Q: This site offers β-strands and loops in which backbone groups, oily side chains and charges lie close together. How does a binder make up for the water it displaces from such a mixed surface? The target is a DOMON-like domain-containing protein from Sphingomonadales, and the design is an 81-residue minibinder.

Target: MAVLGINVTLVEDDNDRLLLRWRVDGGSALSLPAYSGSGRAEELWTTTCFEMFVQGDDRAYVEYNFSPSQRWAAYRFPTYRDGRSDEGLSDPPVIDHQQGDRFFVMTVKLPRPVDENLRIGLSAVIEEEGGVKSYWALAHPDGEPDFHDPACFIAALPAPVRS

Starting binder: RRRRRITLEELEEIEEEIFRAIREFEDDDDEDEVIYFYLTLPDGTTARVYRERGPNGSSRIYVEFDDDYIGLLALLPQKKR

The two are predicted to dock like this:
């Protein structure tokens, strides 16, 4: 496995948008899906895909899938893995990436989904040349991979200050 | 009140400095679940950096200045057991 590490930077800008930056050390080895137009798509996690899970005050959460192809998905789950529906966004995510000799970097800018304190899960499905797959997350439950486990939503983003 | 938000471009310029500082603190063996220190950004702005110890020995690093919130987070690979 040529990927050595993955870091994510999460920032909120002046317009209540989230900015995420995944930085993959050893990213020249990534198998990247080709650009296929921006827009919503399904099953993006079958190859290299970067994911964010967002939970507010309720048990409901949103799963975002972001592809280097500029395709994305957003799904709402009222409860753990149940009742999935498409989540509407006020503006589509803006996705950019760059693959260099050492690092792959992908940035995503999207609207903040809700004005509550957020619990956030971050993960990645990584496919390398030759078809080797690996699964990366802030935290992993024991046993099988499960990015939907709320115990993995260990990042936090406070509610916006209102005046 | 004038809010200052770090832009993605500014973060890219200082990212290595931030990760270097975080790495120096991640190597410390520490009894406390939360510690913090201060980092001076290239424009002279002071930021508070703090480490929150997570379950299973994981750590999360936060950088806060003014009203901005920056999460600098490492992903872990799934171990096969």
């Amino acid at each position: 496995m040529a990927v050595l590490g993955i870091n994510v930077t999460l920032v909120e800008d002046d317009n209540d948008r989230l900015l995420l930056r995944w930085r993959v050390d050893g990213g020249s080895a990534l198998s990247l899906p080709a650009y296929s137009g921006s827009g919503r798509a399904e099953e993006l996690w079958t190859t290299t895909c970067f994911e964010m899970f967002v939970q507010g005050d309720d048990r409901a959460y949103v799963e975002y899938n972001f592809s280097p192809s500029q395709r994305w998905a957003a799904y709402r789950f009222p409860t753990y893995r149940d009742g999935r529906s498409d989540e509407g966004l006020s503006d589509p995510p803006v996705i950019d990436h760059q693959q260099g000799d050492r690092f792959f970097v992908m940035t995503v800018k999207l609207p903040r989904p809700v004005d509550e304190n957020l619990r956030i899960g971050l993960s990645a499905v990584i496919e390398e040349e030759g078809g080797v797959k690996s699964y990366w997350a802030l935290a992993h439950p024991d046993g099988e991979p499960d990015f939907h486990d709320p115990a993995c939503f260990i990042a936090a983003l406070p509610a916006p200050v209102r005046s | 009140r004038r809010r200052r938000r770090i832009t993605l471009e500014e973060l890219e310029e200082i990212e290595e400095e931030i990760f270097r500082a975080i790495r120096e603190f991640e190597d410390d063996d520490d009894e406390d679940e939360v510690i913090y220190f201060y980092l001076t950004l290239p424009d002279g702005t002071t930021a508070r950096v703090y480490r929150e110890r997570g379950p299973n020995g994981s750590s999360r690093i936060y950088v806060e200045f003014d009203d901005d919130y920056i999460g600098l987070l490492a992903l872990l690979p799934q171990k096969k057991r």

A: Swaps in the binder can show how, each judged against the reference, meaning the best design so far. All structures and binding outcomes here are computed, with no measurements behind them. The starting binder has no reliably predicted position on the target.

Q: Is the first round, Leu8→Trp with Ser58→Leu, a gain, a loss or neutral?

A: Neutral, as predicted, so the reference stays. The first helix and third strand get bulkier, but there is no dependable pose from which to read contacts.

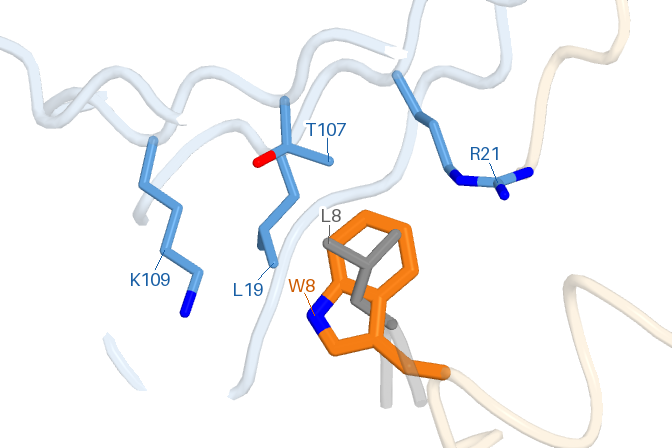
Leu8→Trp is shown with the old side chain gray, the new one orange, and target Leu19, Arg21, Thr107 and Lys109 blue. Dashes in these pictures mark polar contacts in a single prediction; the description keeps to bonds found in a majority of the models.

Q: Does Glu15→Ser with Leu73→Ala make a stronger binder?

A: No, it is predicted to be weaker. Side chains shrink in the first helix and fourth strand, but the placement remains uncertain and neither swap can be blamed alone.

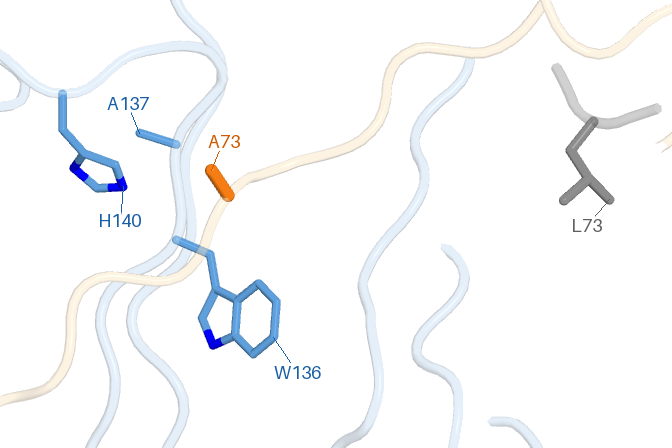
Leu73→Ala appears with target Trp136, Ala137 and His140, the old binder overlaid on the new pose.

Q: Would Arg1→Asn loosen the grip?

A: No, the modelled grip stays about the same. Removing this charged side chain from the opening loop leaves the docking unresolved.

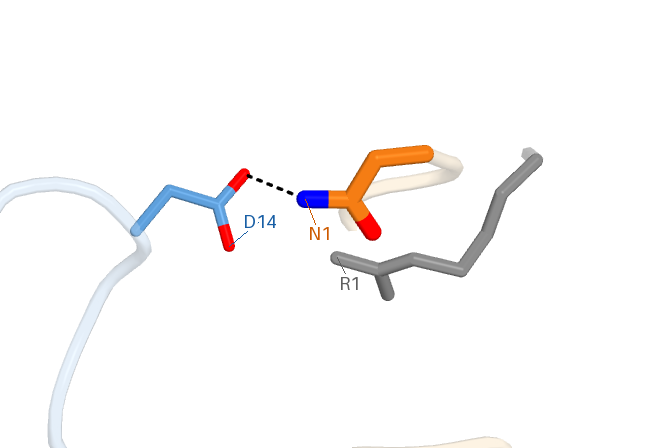
Arg1→Asn appears with target Asp14, the old binder overlaid on the new pose.

Q: Is Tyr62→Met with Leu72→His enhancing, neutral or detrimental?

A: Detrimental to predicted affinity. The third strand loses an aromatic ring and the fourth becomes more polar, but no trustworthy contacts explain the decline.

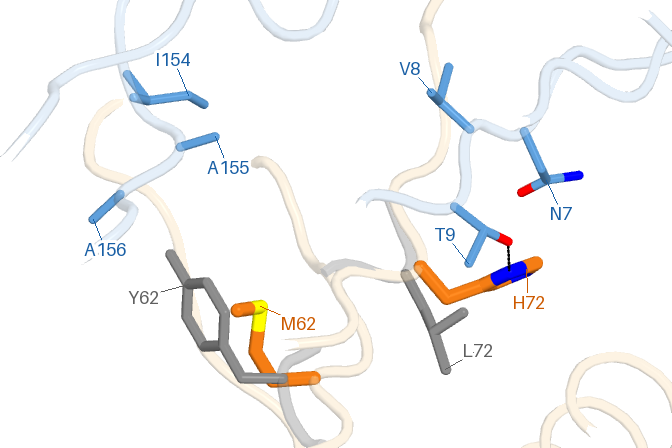
Tyr62→Met and Leu72→His are shown with target Asn7 to Thr9 and Ile154 to Ala156.

Q: How should Leu8→Glu be labelled?

A: Neutral in the prediction. An acid at this helix position, like the earlier tryptophan, brings no settled pose.

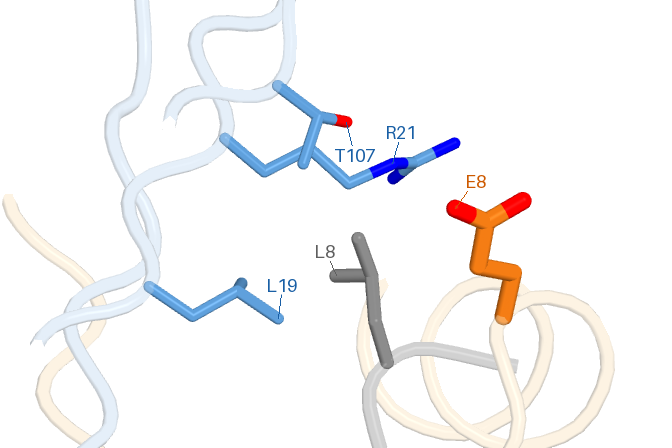
Leu8→Glu is shown with target Leu19, Arg21 and Thr107.

Q: Does Tyr69→Pro with Leu73→Val bind more strongly than the reference?

A: No, predicted binding is weaker. Both lie in the fourth strand. Proline lacks a backbone NH and often disrupts strands, though without a credible pose that explanation is only a guess.

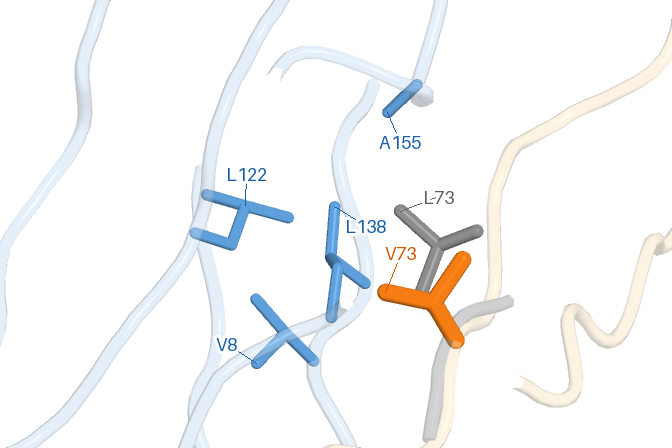
Leu73→Val is shown with target Val8, Leu122, Leu138 and Ala155.

Q: Would Asp68→Glu with Leu76→Met cost any grip?

A: No, the expected grip is much the same. These fourth-strand swaps preserve charge and oiliness respectively, and the placement is still unclear. The starting binder remains the reference.

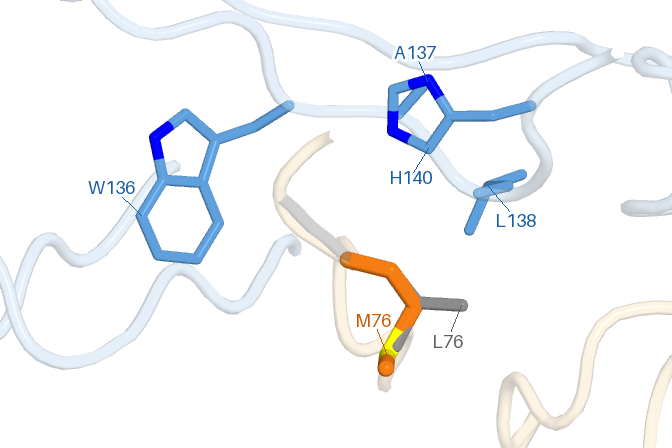
Leu76→Met appears with target Trp136, Ala137, Leu138 and His140.

Q: What is the effect of Glu12→Ile with Tyr50→Arg?

A: It enhances predicted binding, and both swaps carry forward. A pose emerges in which Ile12, in the first helix, rests against target Arg21, plausibly using the hydrocarbon part of that side chain. Binder Arg50, in the second strand, makes no lasting target contact, but it could act through the fold, so the credit stays with the pair.

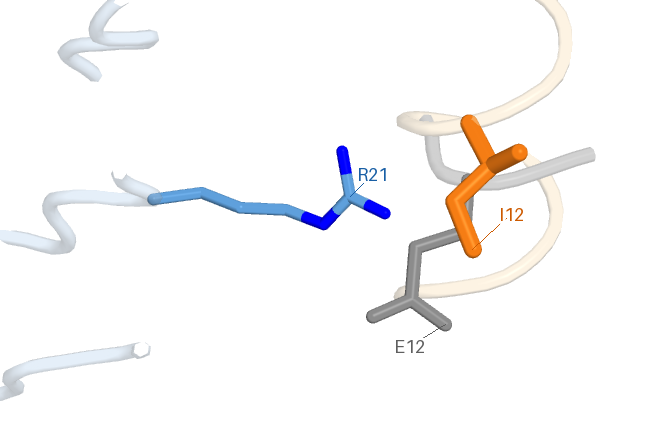
Glu12→Ile is shown with target Arg21.

Q: Gain, loss or neutral for Gly71→Ile?

A: A predicted gain, giving a new reference. This fourth-strand position keeps its backbone hydrogen bond with target Leu10 and now also nestles against target Leu10 and Leu157. Nearby, binder Leu72 meets target Thr9, while binder Leu73 bonds through its backbone to target Asn7 and touches target Leu138. Isoleucine favors strands far more than glycine does, so it probably steadies the pairing as well as covering oily surface.

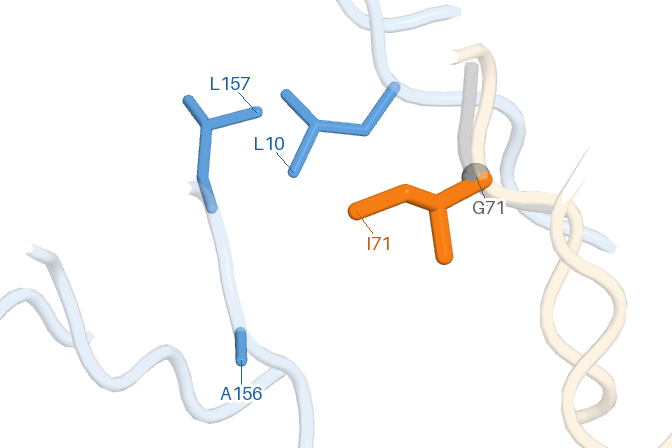
Gly71→Ile is shown with target Leu10, Ala156 and Leu157.

Q: Is the binder stronger with Glu15→Asp and Arg60→Ile?

A: No, it is computed to be about equivalent, and neither is kept. Binder Asp15 retains the hydrogen bond to target Thr9 and the salt bridge to target Arg21, but stops packing against that arginine. In the third strand, Ile60 touches target Ile154 as its predecessor did. Binder residues 55, 56 and 58 gain contacts while Leu73 loses some, perhaps an even trade.

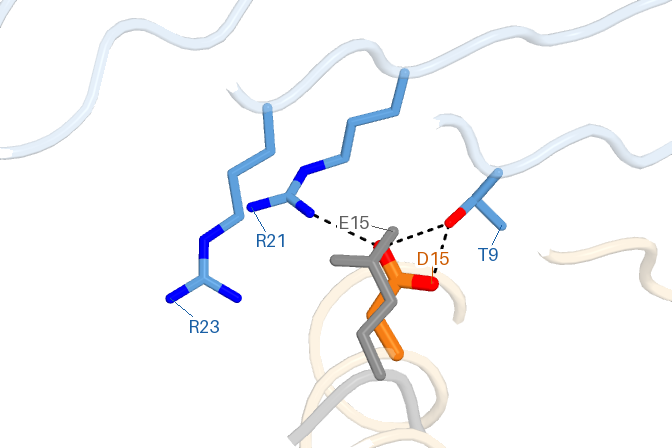
Glu15→Asp is shown with target Thr9, Arg21 and Arg23.

Q: Would Arg5→Tyr with Tyr69→His weaken the hold?

A: Yes, the modelled hold loosens, and both are dropped. In the binder's opening loop, Arg5 lies against target Asp14 and bonds to it through the backbone, whereas tyrosine only grazes it. In the fourth strand, Tyr69 leans on target Pro158, which histidine merely brushes. Binder Arg60 and Ile71 also lose packing. Either swap could be responsible.

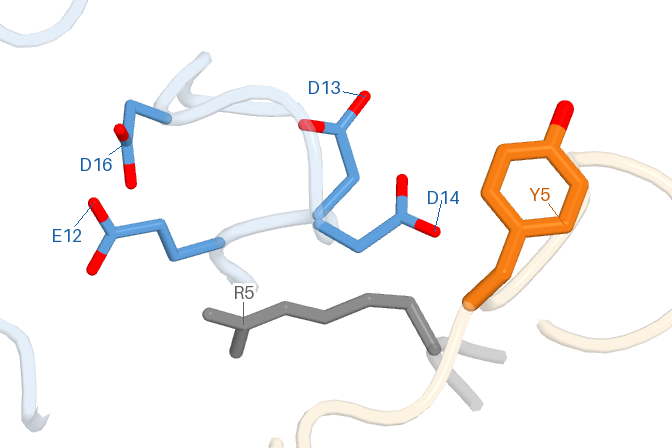
Arg5→Tyr appears with target Glu12, Asp13, Asp14 and Asp16.

Q: How does Glu15→Asp classify on its own?

A: Strongly detrimental in the prediction, so glutamate stays. The hydrogen bond and salt bridge survive, but packing against target Thr9 goes, and binder Arg60, Ile71 and Leu73 lose contacts. The shorter acid may reach its partners only by straining the rest of the interface. Since it is tolerated alongside Arg60→Ile, that swap apparently compensates, though the contacts do not establish how.

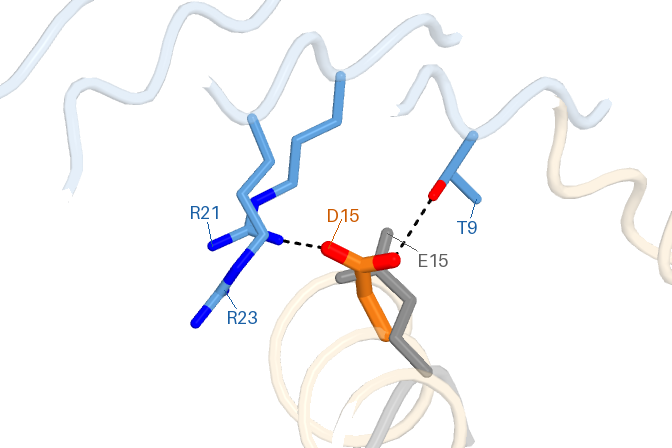
Glu15→Asp alone is shown with target Thr9, Arg21 and Arg23.

Q: What label does Leu75→Asn get?

A: A large predicted gain, and it becomes the reference. Binder Leu75, in the fourth strand, pairs its backbone with target Ile6 and fills a pocket lined by target Ile6, Val8, Leu122, Ser123, Trp136, Ala137 and Leu138. Asparagine only skims that area, and the pose shifts. Binder Pro55 gains packing against target Ala139 and Ile154, and binder Asn56 bonds to the backbone of target His140, while contacts with target Arg23, Pro158 and Val11 are lost.

Binder Leu72 now pairs with target Leu10 in place of Ile71. This suggests that the strand slips by one residue, sparing the polar asparagine from burial and handing the pocket to binder Leu76.

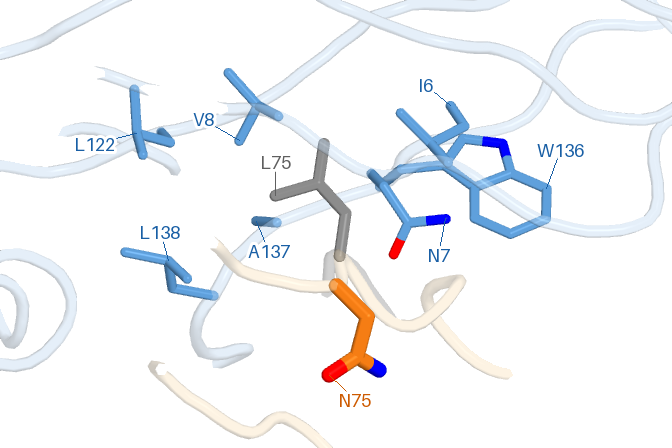
Leu75→Asn appears with target Ile6, Asn7, Val8, Leu122 and Trp136 to Leu138.

Q: Does Glu15→Tyr give a stronger binder?

A: No, a weaker one by prediction, so it is not kept. Tyrosine hydrogen-bonds to target Asn7 and lies against target Arg23, giving up glutamate's bond to target Thr9 and salt bridge to target Arg21. A neutral ring seems a poor substitute for that charge pairing.

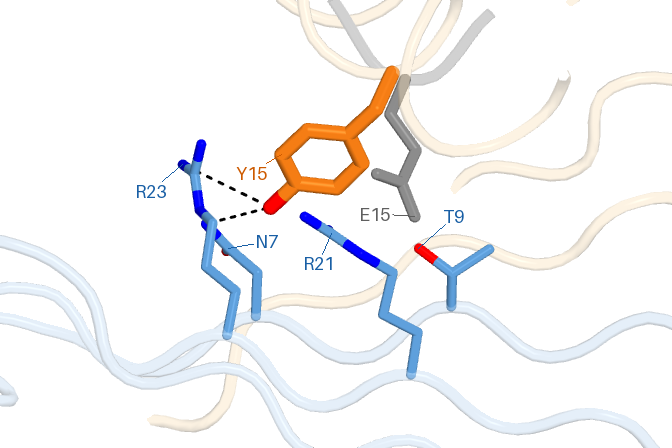
Glu15→Tyr is shown with target Asn7, Thr9, Arg21 and Arg23.

Q: Would the binder lose grip with Leu72→Tyr and Arg81→Gln?

A: Yes, its predicted grip loosens, and the reference stands. Binder Tyr72 keeps the pairing with target Leu10 and also reaches target Leu122 and Ala155, but third-strand residues 58, 60 and 62 lose contacts. At the binder's tail, glutamine loses arginine's hydrogen bond to the backbone of target Lys133. Crowding by the ring, the freed tail, or both may be the cause.

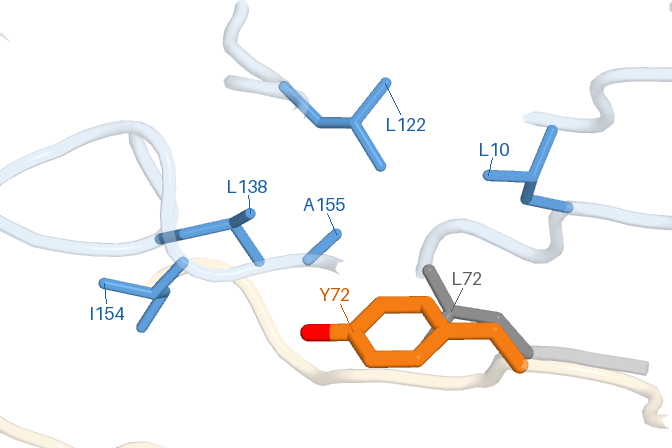
Leu72→Tyr appears with target Leu10, Leu122, Leu138, Ile154 and Ala155.

Q: Is Phe19→Trp with Gln78→Tyr enhancing, neutral or detrimental?

A: Enhancing, as modelled, and both join the reference. In the first helix, Trp19 stays against target Asn7 but leaves target Arg23. In the tail loop, Tyr78 keeps target Met1 and Trp136 but leaves target Ser134. Larger aromatic faces may cover the remaining partners better, but the contacts alone do not explain the gain, and neither swap is isolated.

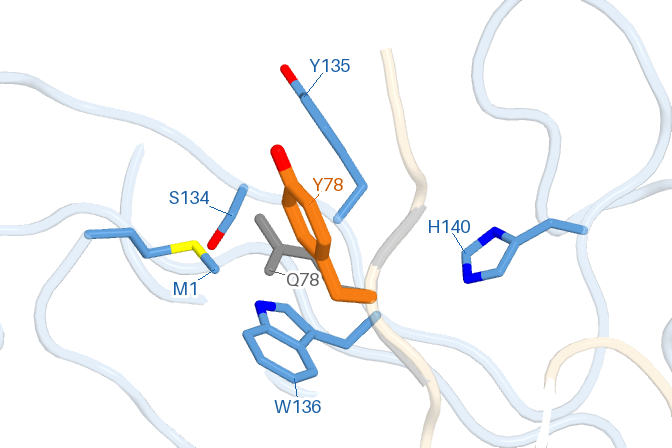
Gln78→Tyr is shown with target Met1, Ser134, Tyr135, Trp136 and His140.

Q: Is Leu72→Ile with Leu76→Ile a gain, a loss or neutral?

A: Neutral for predicted binding, so the leucines stay. Both fourth-strand positions keep their backbone pairing. Binder Ile72 adds contact with target Leu157, and binder Ile76 fills the same pocket as Leu76, the one formerly held by Leu75. These sites appear to tolerate different branching at the same size.

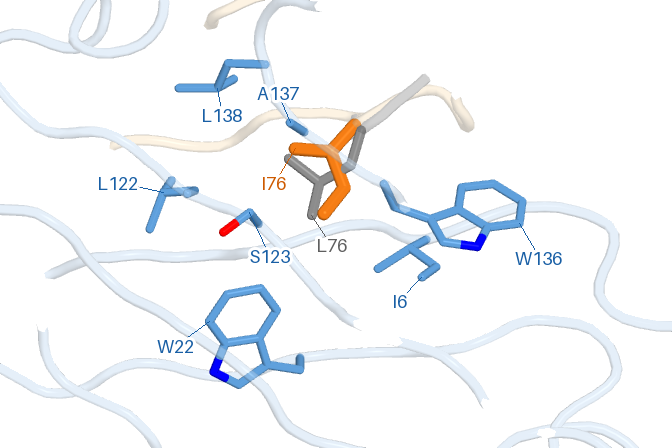
Leu76→Ile appears with target Ile6, Trp22, Leu122, Ser123 and Trp136 to Leu138.

Q: Which design comes out best overall?

A: The one carrying Glu12→Ile, Phe19→Trp, Tyr50→Arg, Gly71→Ile, Leu75→Asn and Gln78→Tyr. It is predicted to bind far better than the start, with a confidently modelled interface.

Final binder: RRRRRITLEELIEIEEEIWRAIREFEDDDDEDEVIYFYLTLPDGTTARVRRERGPNGSSRIYVEFDDDYIILLANLPYKKR

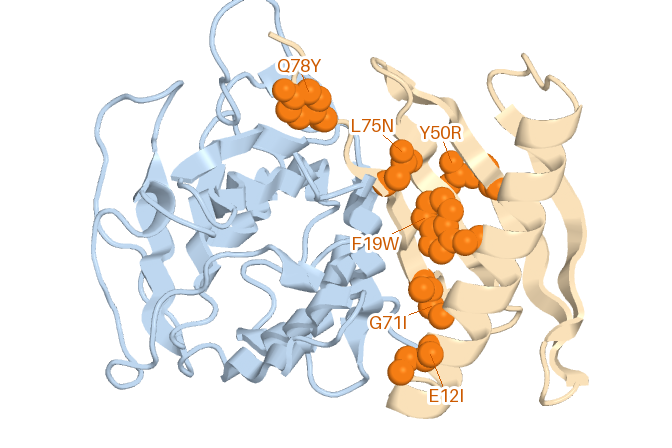
The whole complex shows the target in pale blue and the binder in pale orange, with side chains that differ from the start as orange spheres.

Q: What does this target want from a binder?

A: The predictions favor a strand that pairs with the target's own, joining the backbones of binder Leu72, Ala74 and Leu76 to target Leu10, Val8 and Ile6. Binder positions 72 and 76 suit leucine or isoleucine, with 76 filling the oily pocket, while polar Asn75 appears to set the alignment. Binder Pro77 and Lys79 continue the backbone bonding to target Ala137 and Tyr135, and binder Asn56, Ser58, Arg60 and Tyr62 offer polar side chains to the backbone of the target's loops.

On the helix, they favor Glu15, with the charge and reach to engage target Arg21 and Thr9. Oily Ile12 and aromatic Trp19 and Tyr78 also suit the binder, though each arrives in a paired swap. They disfavor tyrosine at binder position 15, or aspartate there by itself. On evidence from paired swaps only, they also caution against histidine or tyrosine at 72, shrinking Leu73, and replacing Arg5 or Tyr69.